# Side-chain replacements in an antibody Fv against a Nocardia protein

The starting design was an antibody Fv modelled against a Nocardia protein containing a regulator of ribonuclease activity B domain, with both of its chains touching the target.

Target sequence: MTGTNTTYEHFIYGPTEQALARVADELTAAGYLVLDPPDFDSWRADRDPGIGWGLTAYGSLDKAFADAGRDDIEAACTKHGARYDGGGCFIAPPNPRD

Starting design: VH: QVQLQESGPGLVKPSETLSLTCTVSGFFYKRAYDHWVRQAPGKGLEWLGVISYSGSAYYNTPFTSRLTISVDTSKNQFSLKLSSVTAADTAVYYCARTYSSYLLHWGQGTLVTVSS VL: EIVLTQSPDFQSVTPKEKVTITCRASQSIRDVLHWYQQKPDQSPKLLIKHASTLMSGIPSRFSGSGSGTDFTLTINSLEAEDAATYYCQQNFSPLLTFGQGTKLEIK

Predicted complex (target, then binder):
């Protein structure tokens, strides 16, 4: 692994915990960092049951914007009925010493 | 539906601290990001900073020495404190909450005037 | 810091005209660009996310395009209620920034 870091946060939503757990497993195997298990938001589920569960994954900025660099996330989401909602660089990934 | 409401004094004296609270009505979501944005009269939008649900904050460069953003997840609230204000800090202050790279839910804004 | 420069700063427009607003980034931000509409005395409203994805409830006369450094918001057949200030926004990398705004007025 080169100087790749985990500075780009990807936002993923889905209909069930199990669907997002499968997405998380695929993304972990692909080298993304998933620090938290899927989490549920009942308000969002009341509006759209297909997006009540949420998952975030951290990857490198360079990969996120390389040609086809997000195809693995988008494919994992499509495969498991999840929705990929892009990403951003608001804050560095959580510091393990915190 | 998610609603955000800014609250705090509308008038602040120069050199004092501007303090605002944003109350979010609706359900809590662990991975929300909470932002403050301001707009001086007749001017554009200026991003001030963001705080994560875990309390990690990141501030726009001009404000790193004067700005503190905090979150109280038990009250579904987040706050802004801006110290040592001047007339240049007169603006409408907006709070916003999002789960993504765009600012999804906005408060109505509150005007804060810095004047003697 | 990534600077977003909008053009024009101001445009007086006639209803039914096609309006084009541009946003140029000082470096590539790929598709991490979002557009907001702000009507007088109101908070901003998200119109378009990820350069080209129209938000639910936004009229189809609005569209967005672009990637990299050059982005365009288009209003096909302007309506009177579209008189507003429009902002682009990025957070491809810290810090989050807005363009300076483009004000549209009806003539």
């Amino acid at each position: 692994m080169t100087g790749t870091n985990t500075t780009y946060e990807h936002f993923i939503y889905g209909p069930t915990e199990q669907a997002l757990a499968r997405v998380a497993d695929e993304l972990t195997a692909a080298g993304y960092l998933v620090l938290d298990p899927p989490d549920f938001d009942s308000w969002r589920a009341d509006r759209d049951p297909g997006i009540g569960w949420g998952l975030t994954a951290y990857g490198s900025l360079d990969k996120a914007f390389a040609d086809a660099g997000r195809d693995d996330i988008e494919a994992a989401c499509t495969k498991h009925g999840a929705r990929y909602d892009g990403g951003g660089c608001f804050i560095a990934p959580p510091n393990p010493r915190d | 539906q998610v609603q955000l409401q800014e609250s705090g004094p509308g008038l602040v004296k120069p050199s004092e601290t501007l303090s605002l609270t944003c109350t979010v009505s609706g359900f809590f979501y662990k991975r929300a990001y909470d932002h403050w944005v301001r707009q001086a009269p007749g001017k554009g939008l200026e991003w001030l900073g963001v705080i994560s649900y875990s309390g990690s904050a990141y501030y726009n460069t001009p404000f790193t020495s004067r700005l503190t953003i905090s979150v109280d997840t038990s009250k579904n609230q987040f706050s802004l404190k801006l110290s040592s204000v001047t007339a240049a800090d007169t603006a409408v202050y907006y709070c916003a909450r999002t789960y993504s790279s765009y600012l999804l839910h906005w408060g109505q804004g509150t005007l804060v005037t810095v004047s003697s | 810091e990534i600077v977003l420069t909008q053009s024009p700063d101001f445009q007086s427009v006639t209803p039914k005209e096609k309006v084009t607003i541009t946003c140029r980034a000082s470096q590539s931000i790929r598709d991490v660009l979002h557009w907001y509409q702000q009507k007088p005395d109101q908070s901003p409203k998200l119109l378009i996310k990820h350069a080209s994805t129209l938000m639910s409830g936004i009229p189809s006369r609005f569209s967005g395009s672009g990637s990299g450094t050059d982005f365009t918001l288009t209003i096909n057949s302007l309506e009177a209620e579209d008189a507003a200030t429009y902002y682009c926004q990025q957070n491809f990398s810290p810090l989050l920034t807005f363009g300076q705004g483009t004000k549209l007025e009806i003539k």

Binder residues carry H: (heavy) or L: (light), target residues have no prefix, and numbering is sequential along each chain. CDR-H1 lay along the target from P37 to R44 and also reached E9, while CDR-H3 met Y13, D85 and G87. The light chain touched F65, R70, D85, C89 and F90.

All structures and binding changes were computed, not measured. Each variant was made from the incumbent, the best design so far, and compared with it.

## L:D31K

L:D31, in CDR-L1, formed a salt bridge with R70. The predicted effect of L:D31K was a large reduction in target engagement, and the incumbent stayed. No reliable pose emerged, but lysine probably turned the attraction to R70 into repulsion.

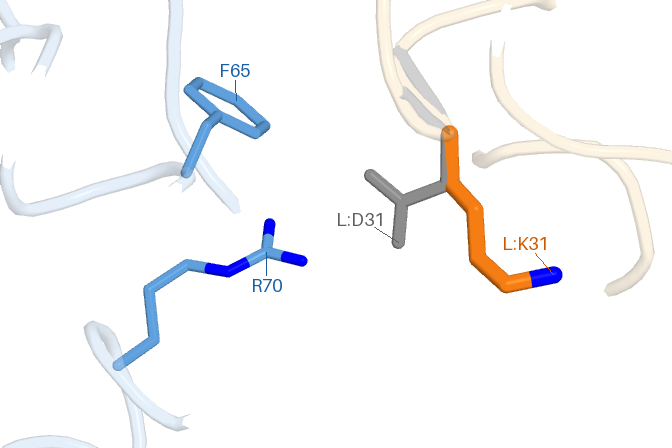
L:D31K laid onto the earlier design's pose near F65 and R70, with the old side chain gray, the new one orange and target residues blue. These views use one predicted model apiece and draw its polar contacts as dashes; the text counts only contacts that most of the models share.

## H:R31K+H:Y102F

H:R31, in CDR-H1, hydrogen-bonded to the P37 backbone and rested against T56. H:Y102, in CDR-H3, lay against D85 and hydrogen-bonded to it. The binder with both replacements was expected to bind far less avidly than the incumbent and was dropped. It could not be placed confidently. Lost hydrogen bonds were a plausible cause, though neither replacement could be singled out.

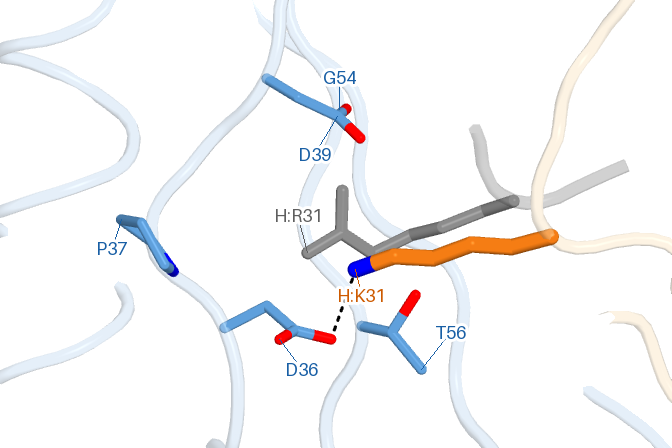
H:R31K with target residues D36, P37, D39, G54 and T56.

## H:Y29D

The ring of H:Y29, in CDR-H1, leaned on D41 and R44. Predicted binding after H:Y29D deteriorated sharply, so tyrosine was retained. There was no dependable pose to inspect. Aspartate presumably gave up the ring's packing while bringing negative charge to an acidic loop.

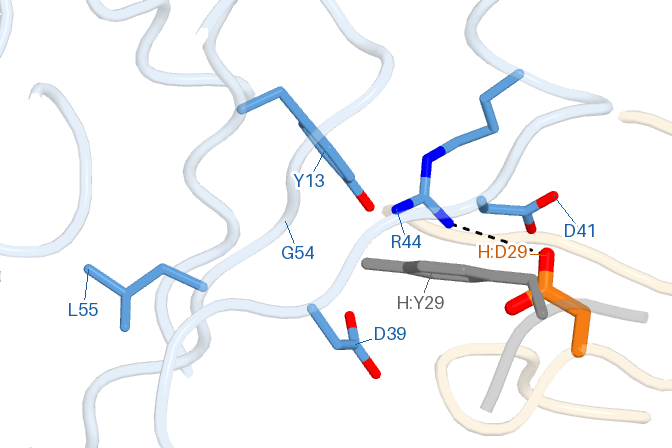
H:Y29D with target residues Y13, D39, D41 and R44.

## H:K30N

H:K30, in CDR-H1, only grazed D36 and D39. With H:K30N, modelled engagement was reduced, and the incumbent stood. Asparagine just brushed D39, H:R31 settled against D36 and D39, and H:Y33 lost contact with F11. Even a loosely placed positive charge may have helped beside these aspartates.

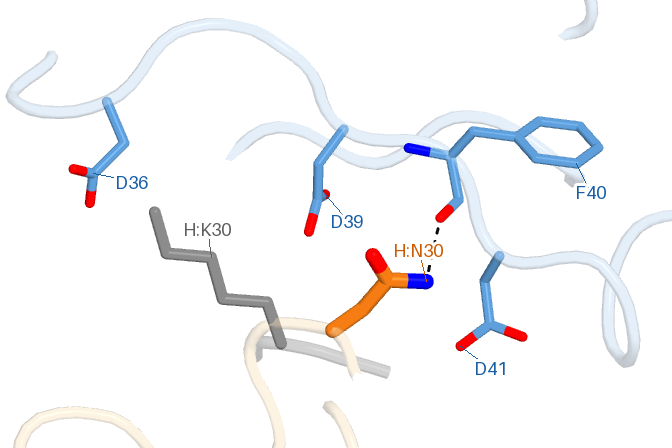
H:K30N with target residues D36, D39, F40 and D41.

## H:K30R+H:Y33K

H:K30 still skimmed D36 and D39. In the same loop, H:Y33 hydrogen-bonded to E9 and touched F11, F90 and I91. The binder with H:K30R+H:Y33K was predicted to bind more avidly and became the incumbent.

H:R30 made a salt bridge with D36 and a backbone hydrogen bond to D39. H:K33 paired with E9 while staying against F90, and H:S100 lost its bond to the D85 side chain. Better charge pairing probably explained the gain, but the credit belonged to the pair.

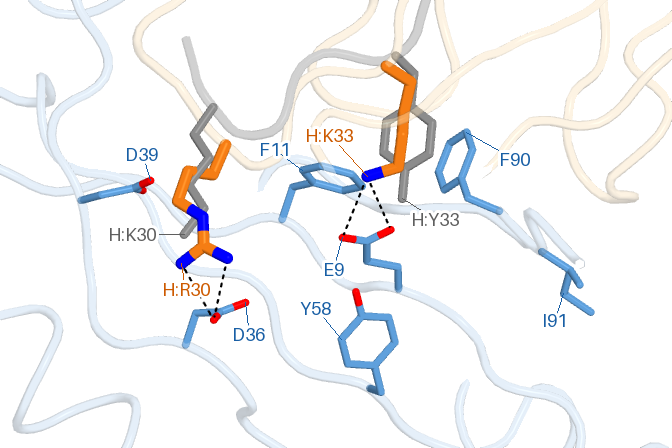
H:K30R+H:Y33K with target residues E9, F11, D36, D39 and F90.

## H:Y102Q+L:V32N

H:Y102 hydrogen-bonded to D85, and L:V32, in CDR-L1, touched F65. Computed binding after both replacements remained comparable, and neither was carried forward.

Glutamine found no stable partner, whereas L:N32 hydrogen-bonded to Y8. The pose shifted: H:S100 regained the D85 side chain and L:H50 bonded to the G87 backbone, but H:Y99 lost its bond to Y13. Gains and losses may have cancelled.

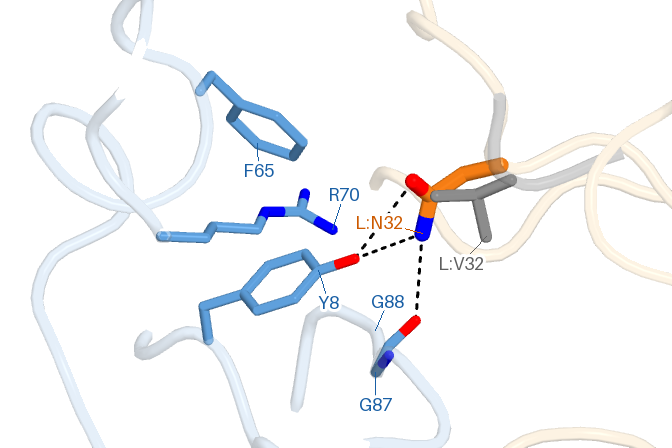
L:V32N with target residues Y8, F65, R70 and G87.

## L:R30G

L:R30, in CDR-L1, lay against F65 and hydrogen-bonded to its backbone, close to the like charge of R70. L:R30G reduced predicted engagement and was set aside. Glycine scarcely reached F65, suggesting that arginine's contacts had outweighed any repulsion. A more flexible loop may also have contributed.

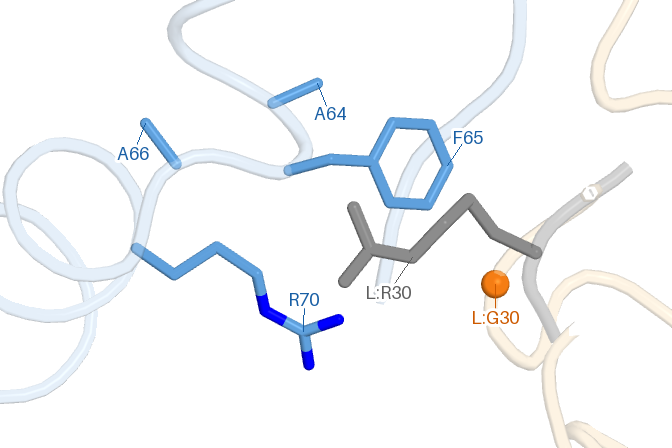
L:R30G with target residues A64, F65, A66 and R70.

## L:F92T

L:F92, in CDR-L3, rested against L61 and F65. The binder with L:F92T was expected to bind more avidly than the incumbent and took its place.

Threonine kept the F65 contact. L:R30 moved its hydrogen bond from the backbone of F65 to that of A64 and lay against R70. H:R30 gained packing against D36, while H:R31 lost a salt bridge with D39. The smaller side chain may have let neighbouring loops settle better, though the contacts gave no clear explanation.

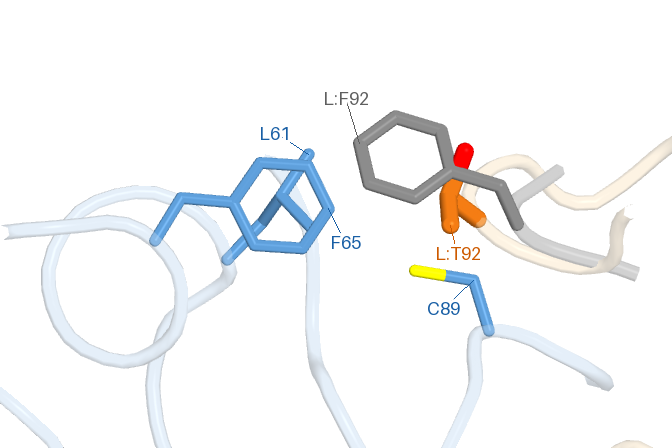
L:F92T with target residues L61, F65 and C89.

## L:D31W

L:D31 was still paired with R70. Modelled binding after L:D31W deteriorated greatly, and aspartate stayed. No trustworthy pose was found. Since neutral tryptophan and positive lysine fared alike, loss of the salt bridge was the simplest shared explanation, with bulk a possible added cost.

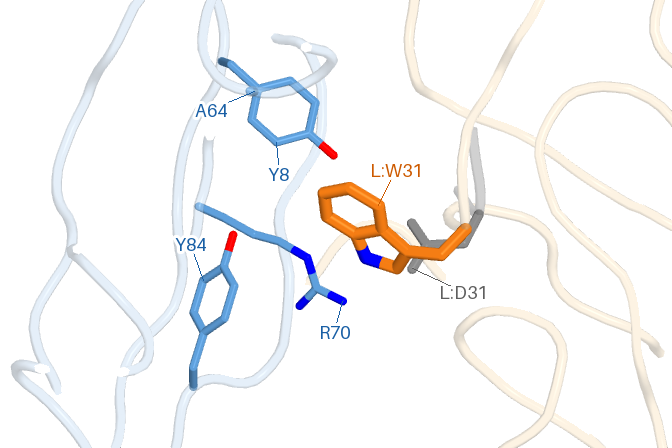
L:D31W with target residues Y8, A64, R70 and Y84.

## H:R97D+H:S100I

In CDR-H3, H:R97 had no persistent target contact, while H:S100 touched F11 and hydrogen-bonded to the D85 backbone. Together the replacements strongly reduced predicted engagement and were discarded. The pose was uncertain. Reversing a charge at the loop's base might have disturbed its shape, or isoleucine might have fitted poorly beside D85.

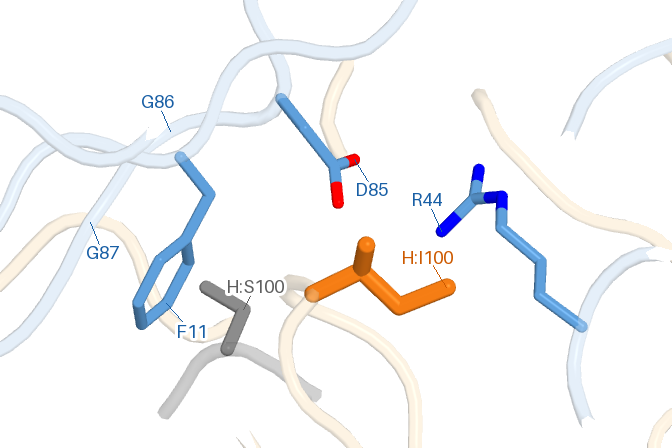
H:S100I with target residues F11, R44, D85 and G87.

## H:Y99N

H:Y99, in CDR-H3, leaned on W43 and made a backbone hydrogen bond to Y13. The binder with H:Y99N was predicted to bind more avidly and was carried forward as the incumbent.

Asparagine kept the backbone bond, packed against Y13 and added hydrogen bonds to D41 and R44. H:Y102 also bonded to R44 and H:Y29 reached G54, although some contacts with D36 and F11 went. A compact amide, able to donate and accept hydrogen bonds, probably suited this patch of mixed charge better than a ring.

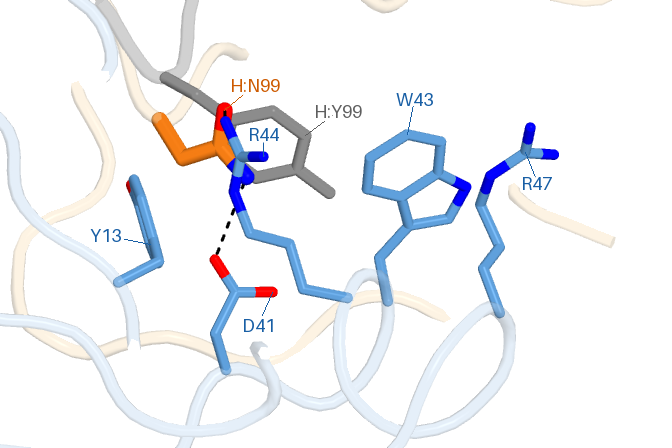
H:Y99N with target residues Y13, D41, W43 and R44.

## H:S100V

H:S100 now hydrogen-bonded to both the backbone and the side chain of D85. Computed binding after H:S100V deteriorated, so serine was kept. Valine touched F11, Y13 and D85 without those bonds, and CDR-H1 lost contacts with Y13, D39 and D41. Nonpolar packing seemed a poor substitute for a hydroxyl here, consistent with the variant containing isoleucine.

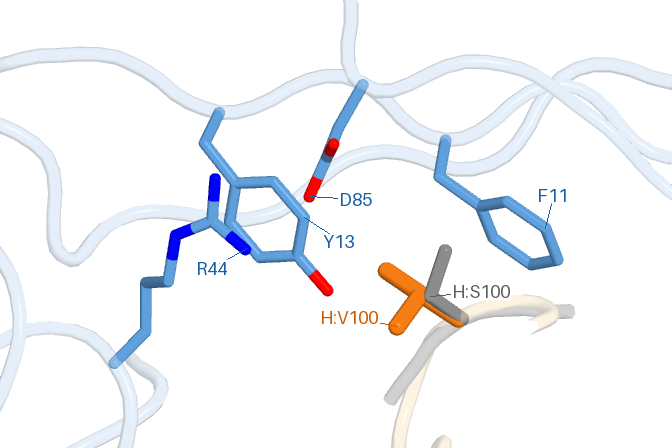
H:S100V with target residues F11, Y13, R44 and D85.

## H:Y53F

H:Y53, in CDR-H2, hydrogen-bonded to D36. Predicted engagement with H:Y53F was comparable to that of the incumbent, which stayed. Phenylalanine made no lasting target contact, so the bond had apparently added little, perhaps because water could take its place.

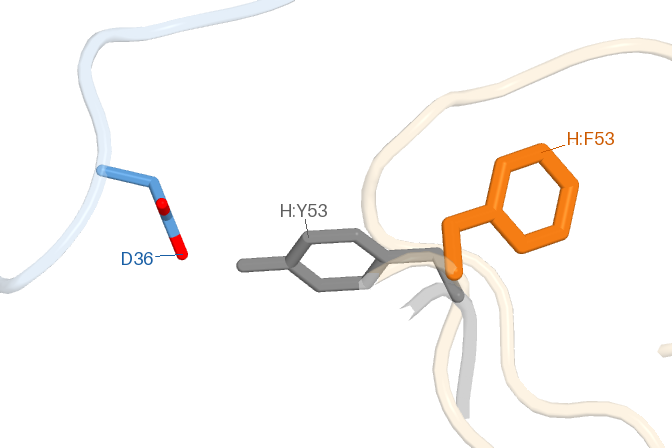
H:Y53F with target residue D36.

## H:Y29N

H:Y29 by now nestled among Y13, D39, F40, D41 and G54. The binder with H:Y29N was expected to bind less avidly and was not kept.

Asparagine only skimmed D39, F40 and D41. H:R31 gained contacts with D39, G54 and L55, but H:N99 stopped packing against Y13. Read alongside H:Y29D, this suggested that losing the ring was costly and that negative charge made matters worse.

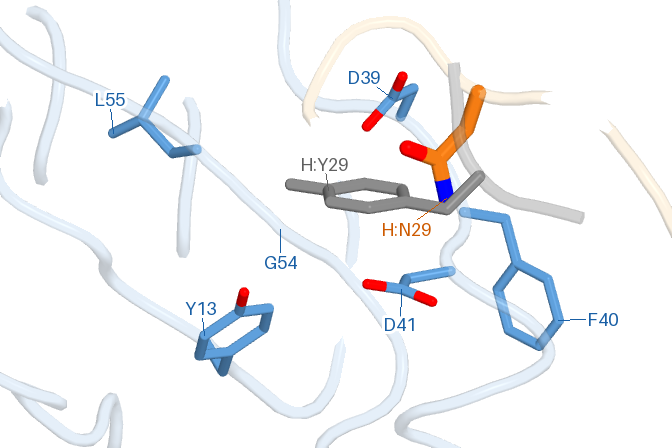
H:Y29N with target residues Y13, D39, F40, D41 and G54.

## L:S56D

L:S56, in CDR-L2, had only a glancing contact with R47. Modelled binding after L:S56D remained comparable, and the incumbent was unchanged. Aspartate formed no steady pair with R47, and H:F27 lost contact with D41. The position was probably too peripheral for the charge to help.

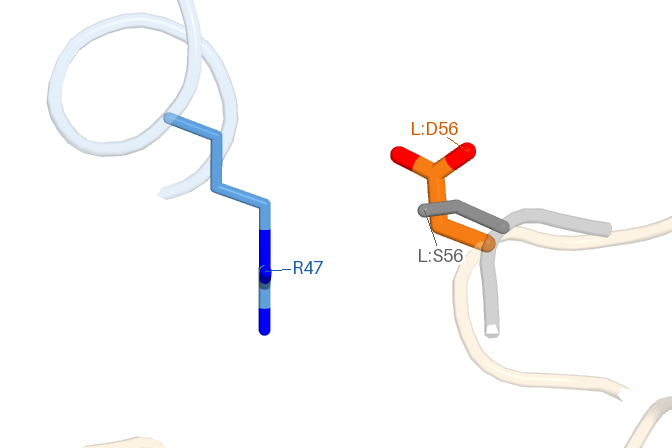
L:S56D with target residue R47.

## H:N99M+H:Y102R

H:N99 hydrogen-bonded to Y13, D41 and R44, and H:Y102 to R44 and D85. The predicted effect of the two replacements was a large reduction in engagement, and the incumbent held.

Methionine merely rested against R44, arginine formed a salt bridge with D85, and H:Y29 lost contact with Y13 and D39. The new bridge apparently could not offset the lost hydrogen-bond network, although each replacement's share was unresolved.

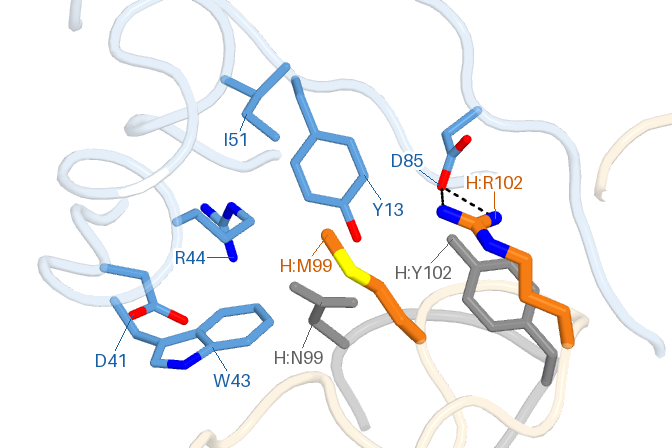
H:N99M+H:Y102R with target residues Y13, D41, R44 and D85.

## The resulting design

The best design carried H:K30R+H:Y33K+H:Y99N+L:F92T. It was predicted to bind far better than the start, with a confidently modelled interface.

Final design: VH: QVQLQESGPGLVKPSETLSLTCTVSGFFYRRAKDHWVRQAPGKGLEWLGVISYSGSAYYNTPFTSRLTISVDTSKNQFSLKLSSVTAADTAVYYCARTNSSYLLHWGQGTLVTVSS VL: EIVLTQSPDFQSVTPKEKVTITCRASQSIRDVLHWYQQKPDQSPKLLIKHASTLMSGIPSRFSGSGSGTDFTLTINSLEAEDAATYYCQQNTSPLLTFGQGTKLEIK

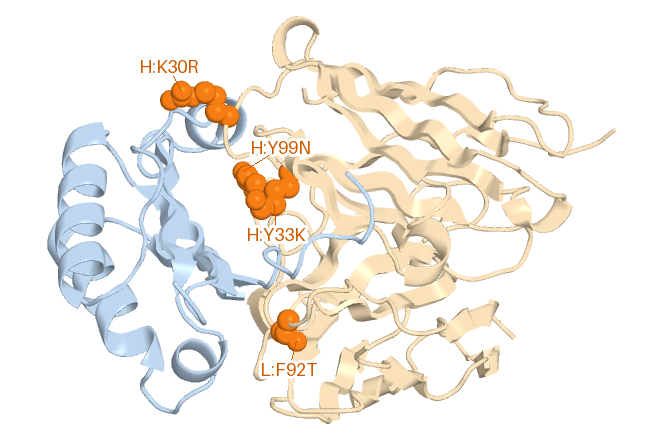
The whole final complex, with the target pale blue, the binder pale orange and side chains that differ from the start as orange spheres.

## What the target wanted

The predictions favored complementary charges where they could pair directly. That meant aspartate at position L:31 for R70, and basic side chains at H:30 and H:33, adopted together, for the D36/D39 loop and E9. In the final model, the salt bridge from H:R30 went to D39.

They also favored an aromatic ring at H:29, a small amide at H:99 for D41 and R44, and a small hydroxyl at H:100 for D85. Beside F65, arginine at L:30 and the compact threonine at L:92 were preferred. H:R31, H:R97 and H:Y102 seemed prudent to keep, although none was replaced alone and glutamine at H:102 was tolerated in one pairing.

The changes to avoid, by these predictions, were removing the acid facing R70, shrinking H:Y29 or L:R30, neutralizing H:30, and putting nonpolar side chains into the CDR-H3 hydrogen-bond network. H:53 and L:56 tolerated the replacements tried but offered no predicted gain.